User: The target is a diamine N-acetyltransferase from Cytophagales: MEQIEIRKARIDDVPAIYDLVKELALFEKAPNEVSSSFDDFIQNGFQENPIFASNLIFFEGKLAGFALWYFRFSTWKGKRLYLEDLYIKEEFRSLGLGKMLLDETVLEAKRTQCTGMMWQVLDWNEPAIQFYSKYGVKFDAGWLNVHLDL

The starting design is an 81-residue minibinder: SNPEAERLFKELKKLIAKAIKKGNTAAAEELIRLAKALAFLMALLDDDDDGTSPEEKKAFMQAAIRNIREEIEEMKKAGEL

In silico complex, binder last:
């Protein structure tokens, strides 16, 4: 019936991933620096020691969305999968594809022997917190994200 | 799909573009966080198989949208946009 494919992103997919990231956030660099953002995806995800990975979801042969994650290490809990981005294009909403991508990311965490999976929610957005609580998750409040730009 | 969520998402993208054009990197970063949080929620609220009714999902999304719109208004009042 409906043809849905989820597969791991390859280096040839970088143009498509870059376009999806821009669509998600309308994130643009200056015109002369567009290739440096593209190079960042290649260097950090598709070379010898990648620091992130991505799955793509296709609906009837058309790219519909992506999930992007990286691993982090907890000295208490071991290897964790951190889901950085989960995005479905507007024309492919309401087809259950987002849940399929999340489920595939959970399987990836299991396959890579992670002890769990992590993502973020805005801490003042109680309706979103209540929705996520239906998934049997635990919320870890009371820690600030400290940023130092270099 | 939720038309109000789609409208807010498009509004956030316009605000991000405006902030970037002005060189307002702090506002752009915050607006991007809001857009990613909304997109994440939109991706997960579109299926009826998880035991949550369509009406309940709509209510969750509408409340989440209201909170995000209030944050945008607070940013405007603070002169951050």
């Amino acid at each position: 019936m409906e043809q849905i494919e989820i597969r791991k992103a390859r280096i040839d997919d970088v143009p498509a991933i870059y376009d999806l990231v821009k669509e998600l956030a309308l994130f643009e660099k200056a015109p002369n620096e567009v290739s440096s953002s593209f190079d960042d995806f290649i260097q950090n995800g598709f070379q010898e020691n990648p620091i992130f990975a991505s799955n793509l979801i296709f609906f009837e042969g058309k790219l519909a969305g992506f999930a992007l994650w990286y691993f982090r290490f907890s000295t208490w809990k071991g290897k964790r999968l951190y889901l950085e981005d989960l995005y479905i294009k507007e024309e492919f909403r309401s087809l259950g594809l987002g849940k399929m991508l999340l489920d595939e990311t959970v399987l990836e965490a299991k396959r890579t022997q992670c002890t769990g999976m992590m993502w973020q929610v805005l801490d003042w957005n109680e309706p979103a917190i209540q929705f996520y609580s239906k998934y049997g998750v635990k919320f870890d409040a009371g820690w600030l994200n400290v940023h130092l730009d270099l | 799909s939720n038309p109000e969520a789609e409208r807010l998402f498009k509004e956030l993208k316009k605000l991000i573009a405006k902030a970037i054009k002005k060189g307002n990197t702090a506002a752009a970063e915050e607006l991007i966080r809001l857009a990613k949080a909304l997109a994440f929620l939109m991706a997960l609220l579109d299926d009826d198989d998880d035991g949550t009714s369509p009406e309940e999902k709509k209510a969750f999304m509408q409340a989440a949208i209201r909170n995000i719109r209030e944050e945008i208004e607070e940013m405007k009042k603070a002169g951050e946009l």

Where does it sit?

Reply: Binder helix 2 lies across a largely hydrophobic target surface including Leu83, Leu86, Trp119 and Phe131, beside acidic Glu84 and Asp85. Helix 1 reaches target Glu23, Leu26 and Glu90, while helix 3 follows the target from Trp124 to Lys134. All structures are predicted, and the binding outcomes are computed from them, not measured.

User: What does the binder swap Ala37→Gln do?

Reply: Ala37, in helix 2, rests against target Leu122. Predicted binding is about the same. Glutamine adds hydrogen bonds to the target backbone at Gln120 and Leu122, which may only repay the cost of taking its amide out of water. The starting design remains the parent, the best design so far.

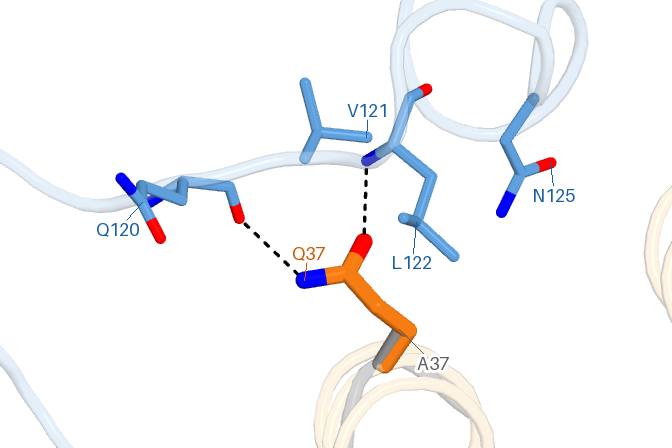
Ala37→Gln near target Gln120, Val121 and Leu122, with the old side chain gray, the new one orange and target residues blue. These views use one predicted model apiece and draw its polar contacts as dashes; the description keeps to bonds found in a majority of the models.

User: And Lys36→Gly?

Reply: Lys36, in helix 2, forms salt bridges with target Glu84 and Asp85 and touches Leu24. This variant is predicted to bind far worse, with no reliable placement on the target. Glycine probably costs both charge pairing and helix stability.

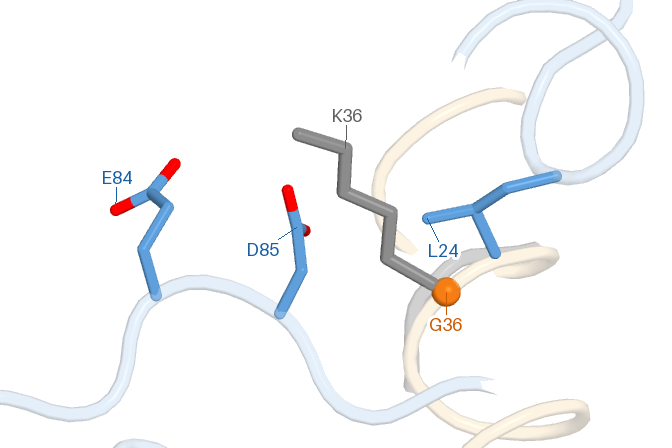
Lys36→Gly overlaid on the parent's pose, with target Leu24, Glu84 and Asp85.

User: What about Thr52→Asn?

Reply: Thr52, in a loop, only grazes target Lys134. Predicted binding is essentially unchanged, so the parent stays. Asparagine makes similarly faint contact, suggesting that this position contributes little.

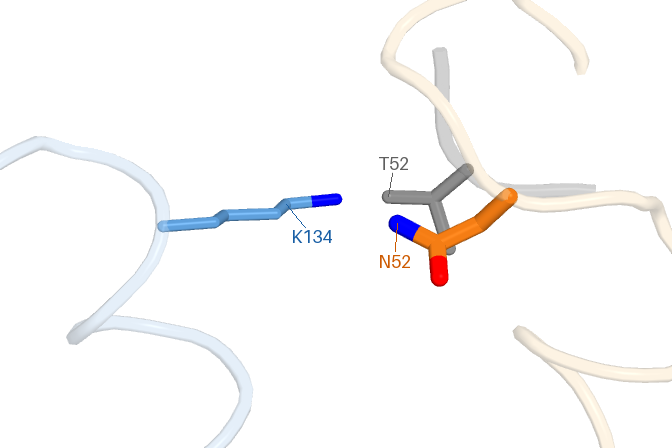
Thr52→Asn beside target Lys134.

User: How does Leu45→Ala fare?

Reply: Leu45, just past helix 2, leans on target Phe131. The variant is predicted to bind better and becomes the parent. Alanine hardly reaches that ring. Leucine may have crowded it, though the contacts alone don't explain the gain.

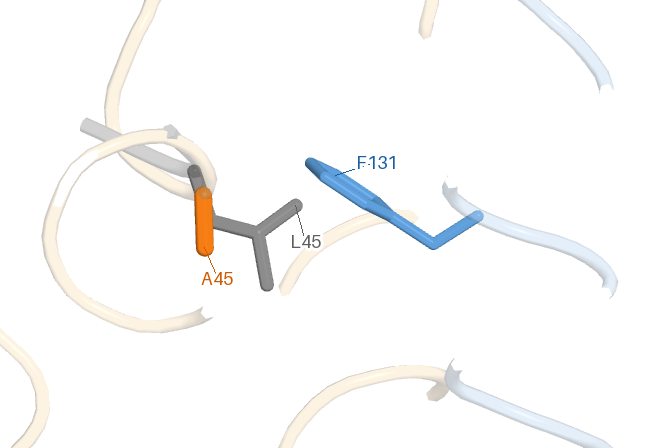
Leu45→Ala beside target Phe131.

User: What happens with Ala45→Leu/Ala63→Arg?

Reply: Ala45 skims target Phe131, and Ala63, in helix 3, sits against target Pro127. The pair is predicted to bind far worse. Leucine regains its ring contact, and arginine still meets the proline. Undoing the earlier gain probably accounts for some of the loss, and a bulky charged residue may fit poorly against proline.

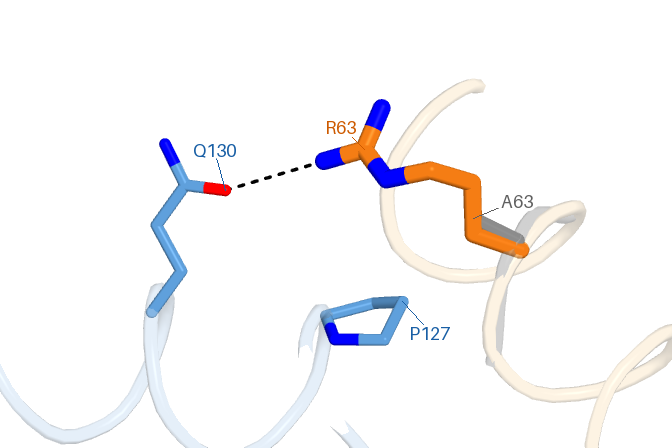
Ala63→Arg near target Pro127 and Gln130.

User: And Glu6→Asp/Ala43→Phe/Asp49→Gln?

Reply: Glu6, in helix 1, pairs with target Arg93 close to Glu90. Ala43, in helix 2, nestles against target Leu86 and Ile88, while loop residue Asp49 grazes target Lys99. Predicted binding is far worse, with no dependable pose. Phenylalanine plausibly overfills the alanine's space, but its effect isn't isolated.

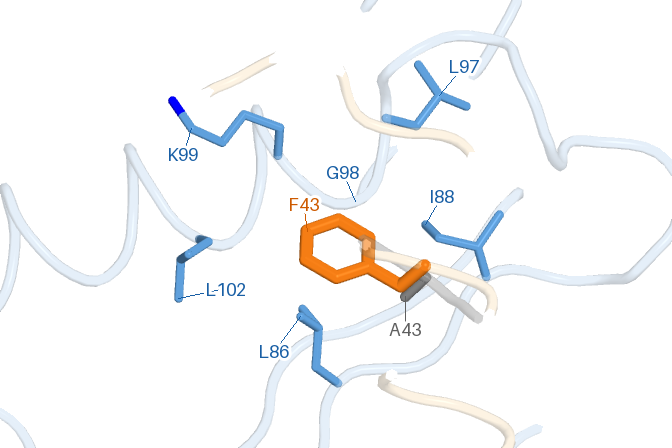
Ala43→Phe overlaid on the parent's pose, with target Leu86, Ile88 and Leu102.

User: What about Leu41→Phe/Met42→Val?

Reply: In helix 2, Leu41 contacts target Phe131 and Tyr132, and Met42 contacts target Arg93. The variant is predicted to bind about as well and isn't kept. Both replacements retain those partners, and Phe41 also reaches target Ala128, though helix 1 loses some contacts. These positions seem to tolerate other hydrophobic shapes.

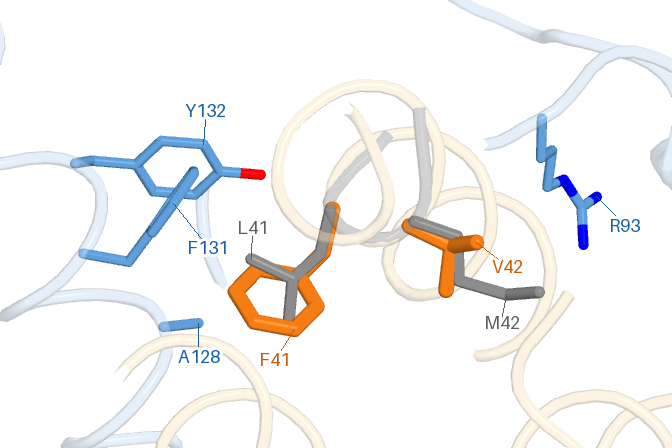
Leu41→Phe/Met42→Val with target Arg93, Ala128, Phe131 and Tyr132.

User: And Phe40→Tyr/Leu41→Ala?

Reply: Phe40, in helix 2, sits among target Leu83, Leu86, Trp119 and Tyr132, while Leu41 meets target Phe131 and Tyr132. This pair is predicted to bind far worse, and its placement is uncertain. Burying a hydroxyl, removing leucine's hydrophobic bulk, or both could be responsible.

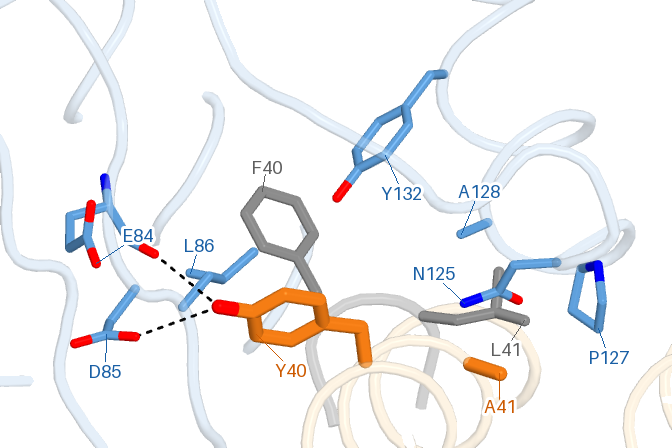
Phe40→Tyr/Leu41→Ala near target Asp85, Leu86, Ala128 and Tyr132.

User: What does Ala43→Arg/Lys57→Leu do?

Reply: Ala43 fits against target Leu86 and Ile88, and Lys57, in helix 3, brushes target Lys134. Predicted binding is far worse, and no convincing complex emerges. The likelier cause is arginine bringing size and charge into a snug hydrophobic spot.

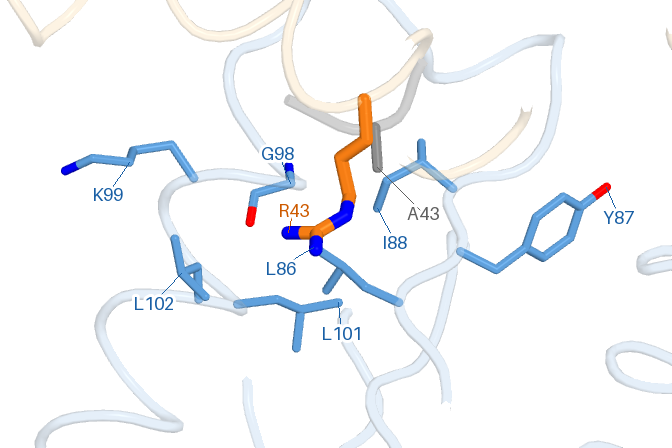
Ala43→Arg overlaid on the parent's pose, with target Leu86, Ile88 and Lys99.

User: How about Arg33→Ala/Lys36→Arg/Ala63→Phe?

Reply: Arg33, in helix 2, hardly reaches target Leu122. Lys36 bridges target Glu84 and Asp85, and Ala63 meets target Pro127. The variant is predicted to bind far worse, without a trustworthy pose. Arg36 keeps the charge but may have unsuitable geometry, or Phe63 may crowd the proline. The three effects can't be separated.

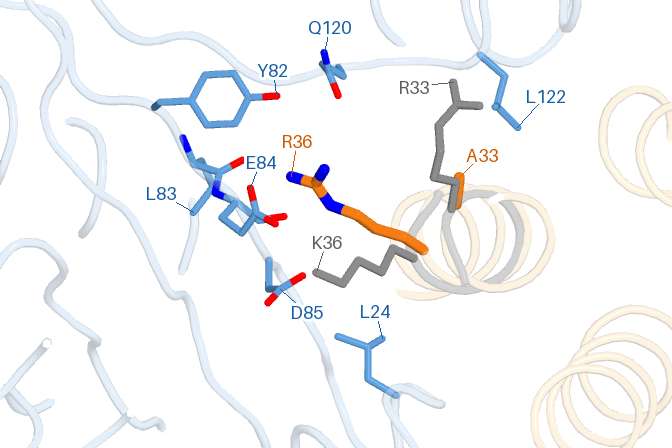
Arg33→Ala/Lys36→Arg overlaid on the parent's pose, with target Glu84, Asp85 and Leu122.

User: And Asp49→Glu/Ile68→Thr?

Reply: Asp49 grazes target Lys99, and Ile68, in helix 3, lies against target Trp124. This variant is predicted to bind worse. Glu49 finds no lasting partner, and Thr68 only skims target Trp124 and Asn125. A smaller, more polar side chain may suit the tryptophan poorly, though the loop swap could contribute.

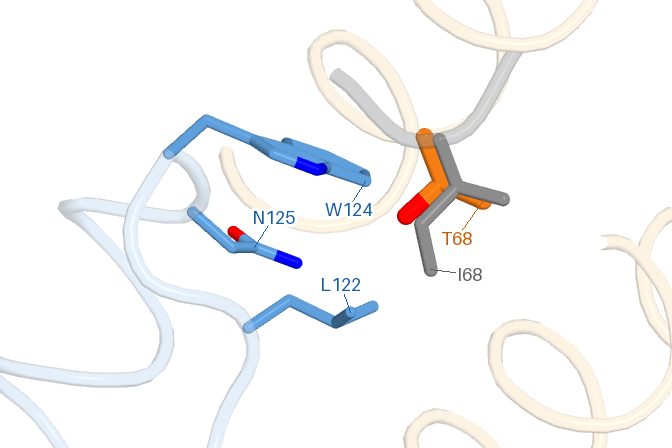
Ile68→Thr near target Leu122, Trp124 and Asn125.

User: What about Glu6→Asn/Ala43→Asn?

Reply: Glu6 makes a salt bridge to target Arg93, and Ala43 touches target Leu86 and Ile88. Predicted binding is far worse, with no reliable arrangement. Neutral Asn6 cannot form a salt bridge, and Asn43 probably pushes a polar group into a tight hydrophobic space.

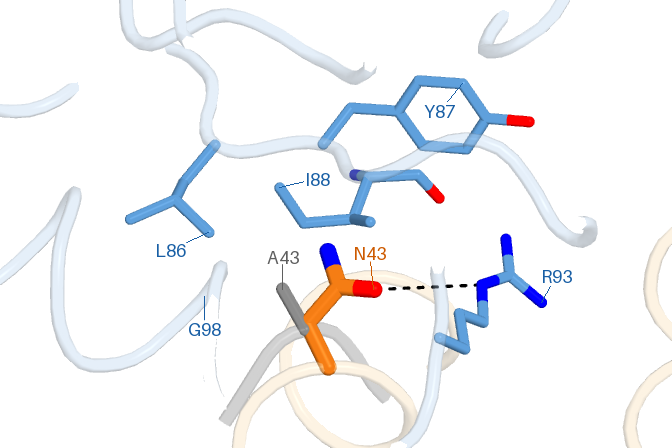
Ala43→Asn near target Leu86, Ile88 and Arg93.

User: And Ile68→Val?

Reply: Ile68 contacts target Trp124. Predicted binding holds about level, and the parent stays. Valine makes only faint contact, just as threonine does. That suggests the Asp49→Glu/Ile68→Thr loss owes more to polarity or the loop swap than to reduced size.

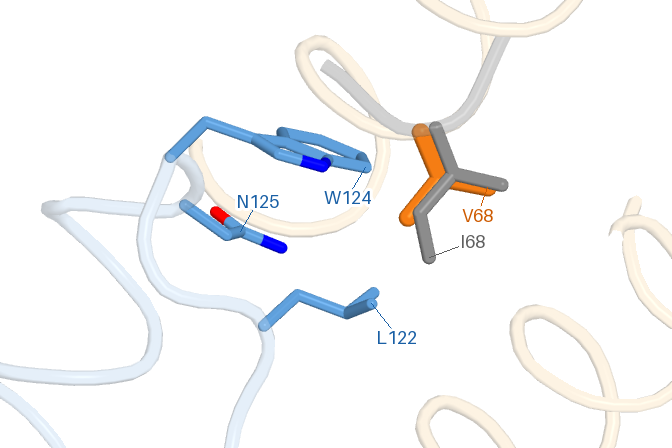
Ile68→Val near target Leu122, Trp124 and Asn125.

User: How does Lys10→Arg/Leu41→Gln/Ala64→Met fare?

Reply: Lys10, in helix 1, pairs with target Glu90, and Leu41 meets target Phe131 and Tyr132. Ala64, in helix 3, lightly touches target Asn125, Pro127 and Ala128. The variant is predicted to bind far worse. Yet Arg10 keeps the salt bridge, Gln41 hydrogen-bonds to target Tyr132, and Met64 presses on target Asn125. Lost hydrophobic packing at 41 or crowding at 64 may outweigh these contacts.

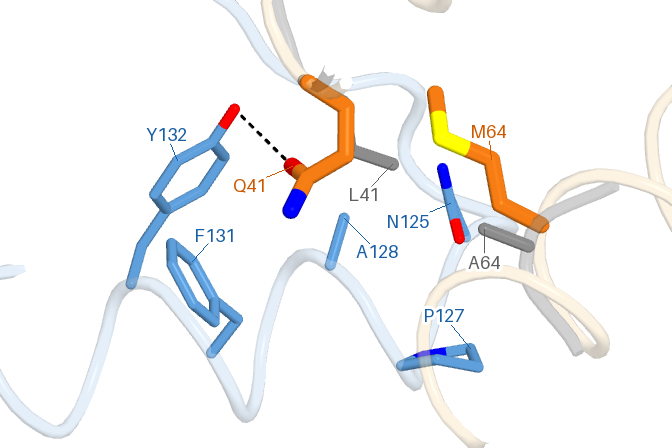
Leu41→Gln/Ala64→Met with target Asn125, Phe131 and Tyr132.

User: What about Leu34→Ser/Ala39→Phe?

Reply: In helix 2, Leu34 covers target Leu122 and Trp124, and Ala39 abuts target Tyr87. The pair is predicted to bind far worse and has no clear placement. Serine likely gives up hydrophobic contact, while phenylalanine may collide with the tyrosine.

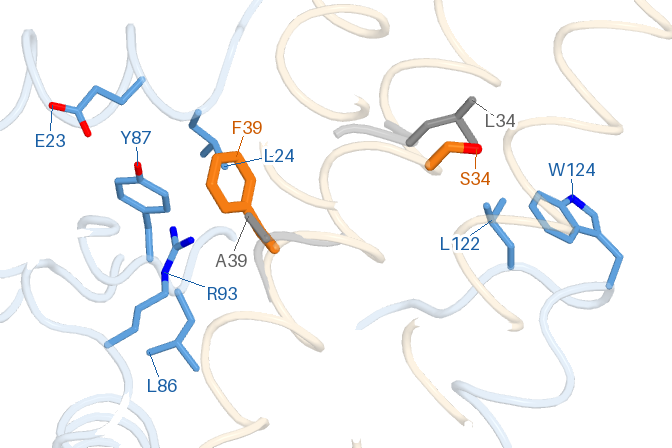
Leu34→Ser/Ala39→Phe with target Tyr87, Leu122 and Trp124.

User: And Phe60→Tyr/Asn67→Ala?

Reply: In helix 3, Phe60 only brushes target Pro127, Gln130 and Phe131, while Asn67 touches target Trp124. This variant is predicted to bind better and becomes the parent. Tyr60 settles against target Gln130, Phe131 and Lys134, and Ala67 makes little contact. A ring with a hydroxyl may suit that partly polar patch, and alanine may steady the helix. Either could supply the gain.

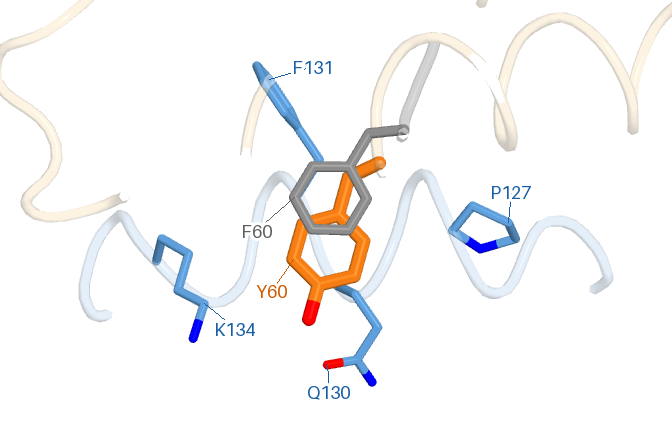
Phe60→Tyr with target Pro127, Gln130, Phe131 and Lys134.

User: What does Asp50→Glu/Ala63→Ile do?

Reply: Loop residue Asp50 skims target Lys134 and Tyr135, and Ala63 rests on target Pro127. Predicted binding is far worse. Glu50 has no stable partner, and Ile63 still meets the proline. Elsewhere, binder Asp47 loses a hydrogen bond to target Tyr135, and binder Glu56 loses its salt bridge to target Lys134. Isoleucine's bulk may shift helix 3, though it isn't tested alone.

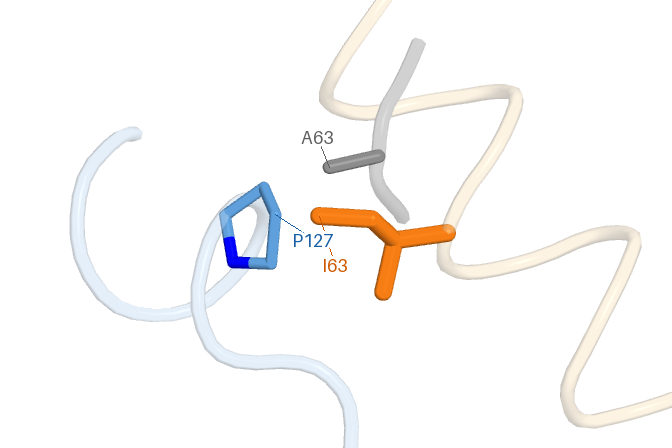
Ala63→Ile beside target Pro127.

User: How about Ile20→Val/Ala35→Gly/Glu71→Arg?

Reply: Ile20, in helix 1, has no consistent target contact. Ala35, in helix 2, grazes target Leu24, and Glu71, in helix 3, lies on target Trp124. Predicted binding is much the same, so the parent stays. Val20 reaches target Ala30 and Pro31, Gly35 loses touch, and Arg71 keeps the tryptophan contact. Small gains and losses may cancel.

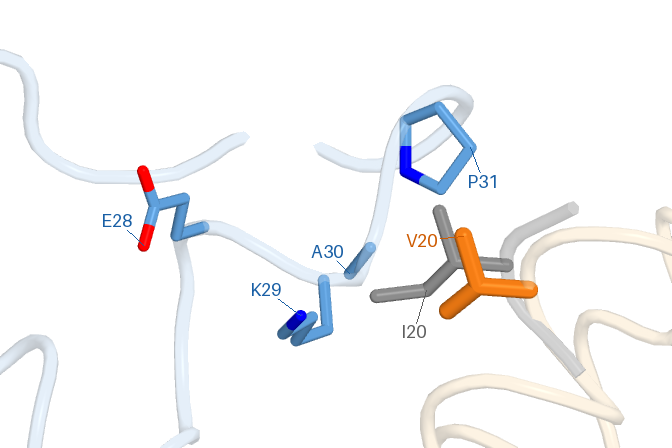
Ile20→Val near target Ala30 and Pro31.

User: And Lys13→Arg/Thr52→Asn/Glu71→Arg?

Reply: Lys13, in helix 1, hydrogen-bonds to the backbone of target Glu23. Thr52 brushes target Lys134, and Glu71 contacts target Trp124. The variant is predicted to bind better and becomes the parent. Arg13 keeps the hydrogen bond and also lies against target Glu23 and Leu26, and binder Ile16 now reaches that leucine too. Asn52 has no regular partner, while Arg71 stays on the tryptophan. Arg13's broader contact is a plausible cause, but no variant isolates it.

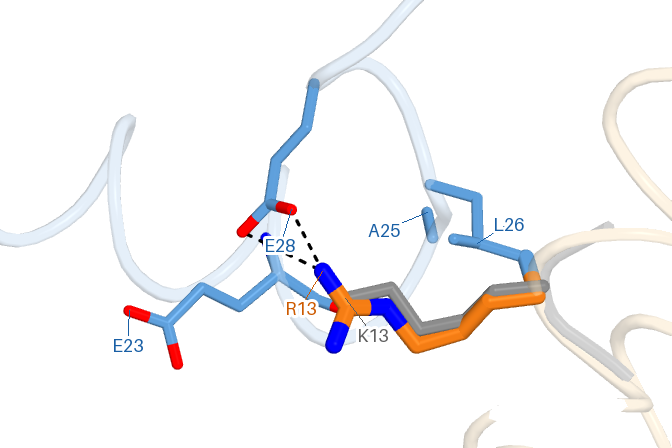
Lys13→Arg near target Glu23 and Leu26.

User: Which design is best overall?

Reply: The one carrying Lys13→Arg/Leu45→Ala/Thr52→Asn/Phe60→Tyr/Asn67→Ala/Glu71→Arg. It is predicted to bind far better than the start, with a confidently modelled interface. Its sequence is: SNPEAERLFKELRKLIAKAIKKGNTAAAEELIRLAKALAFLMALADDDDDGNSPEEKKAYMQAAIRAIRERIEEMKKAGEL

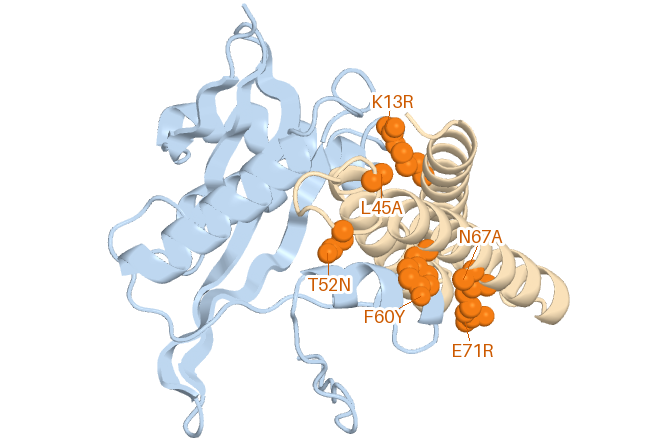
The final complex, with the target pale blue, the binder pale orange and side chains that differ from the start as orange spheres.

User: What does this target want from a binder?

Reply: The predictions favor a hydrophobic center on helix 2, with Phe40, Leu41 and Leu44 against the target surface around Leu86, Trp119 and Phe131, and Leu34 on target Trp124. Beside it, Lys36 pairs with target Glu84 and Asp85. At the edges, the best design has Glu6 and Lys10 opposite target Arg93 and Glu90, Arg13 at target Glu23, and Tyr60 beside target Gln130 and Lys134.

They also favor alanine over leucine at binder position 45, and appear to favor it at 43 and 63, where every enlargement comes with far worse predicted binding, though always alongside other swaps. Thinner evidence points the same way at 39 and 64. On these predictions, avoid bulk at those close approaches, polar groups at 40 and 41, and removal of Lys36.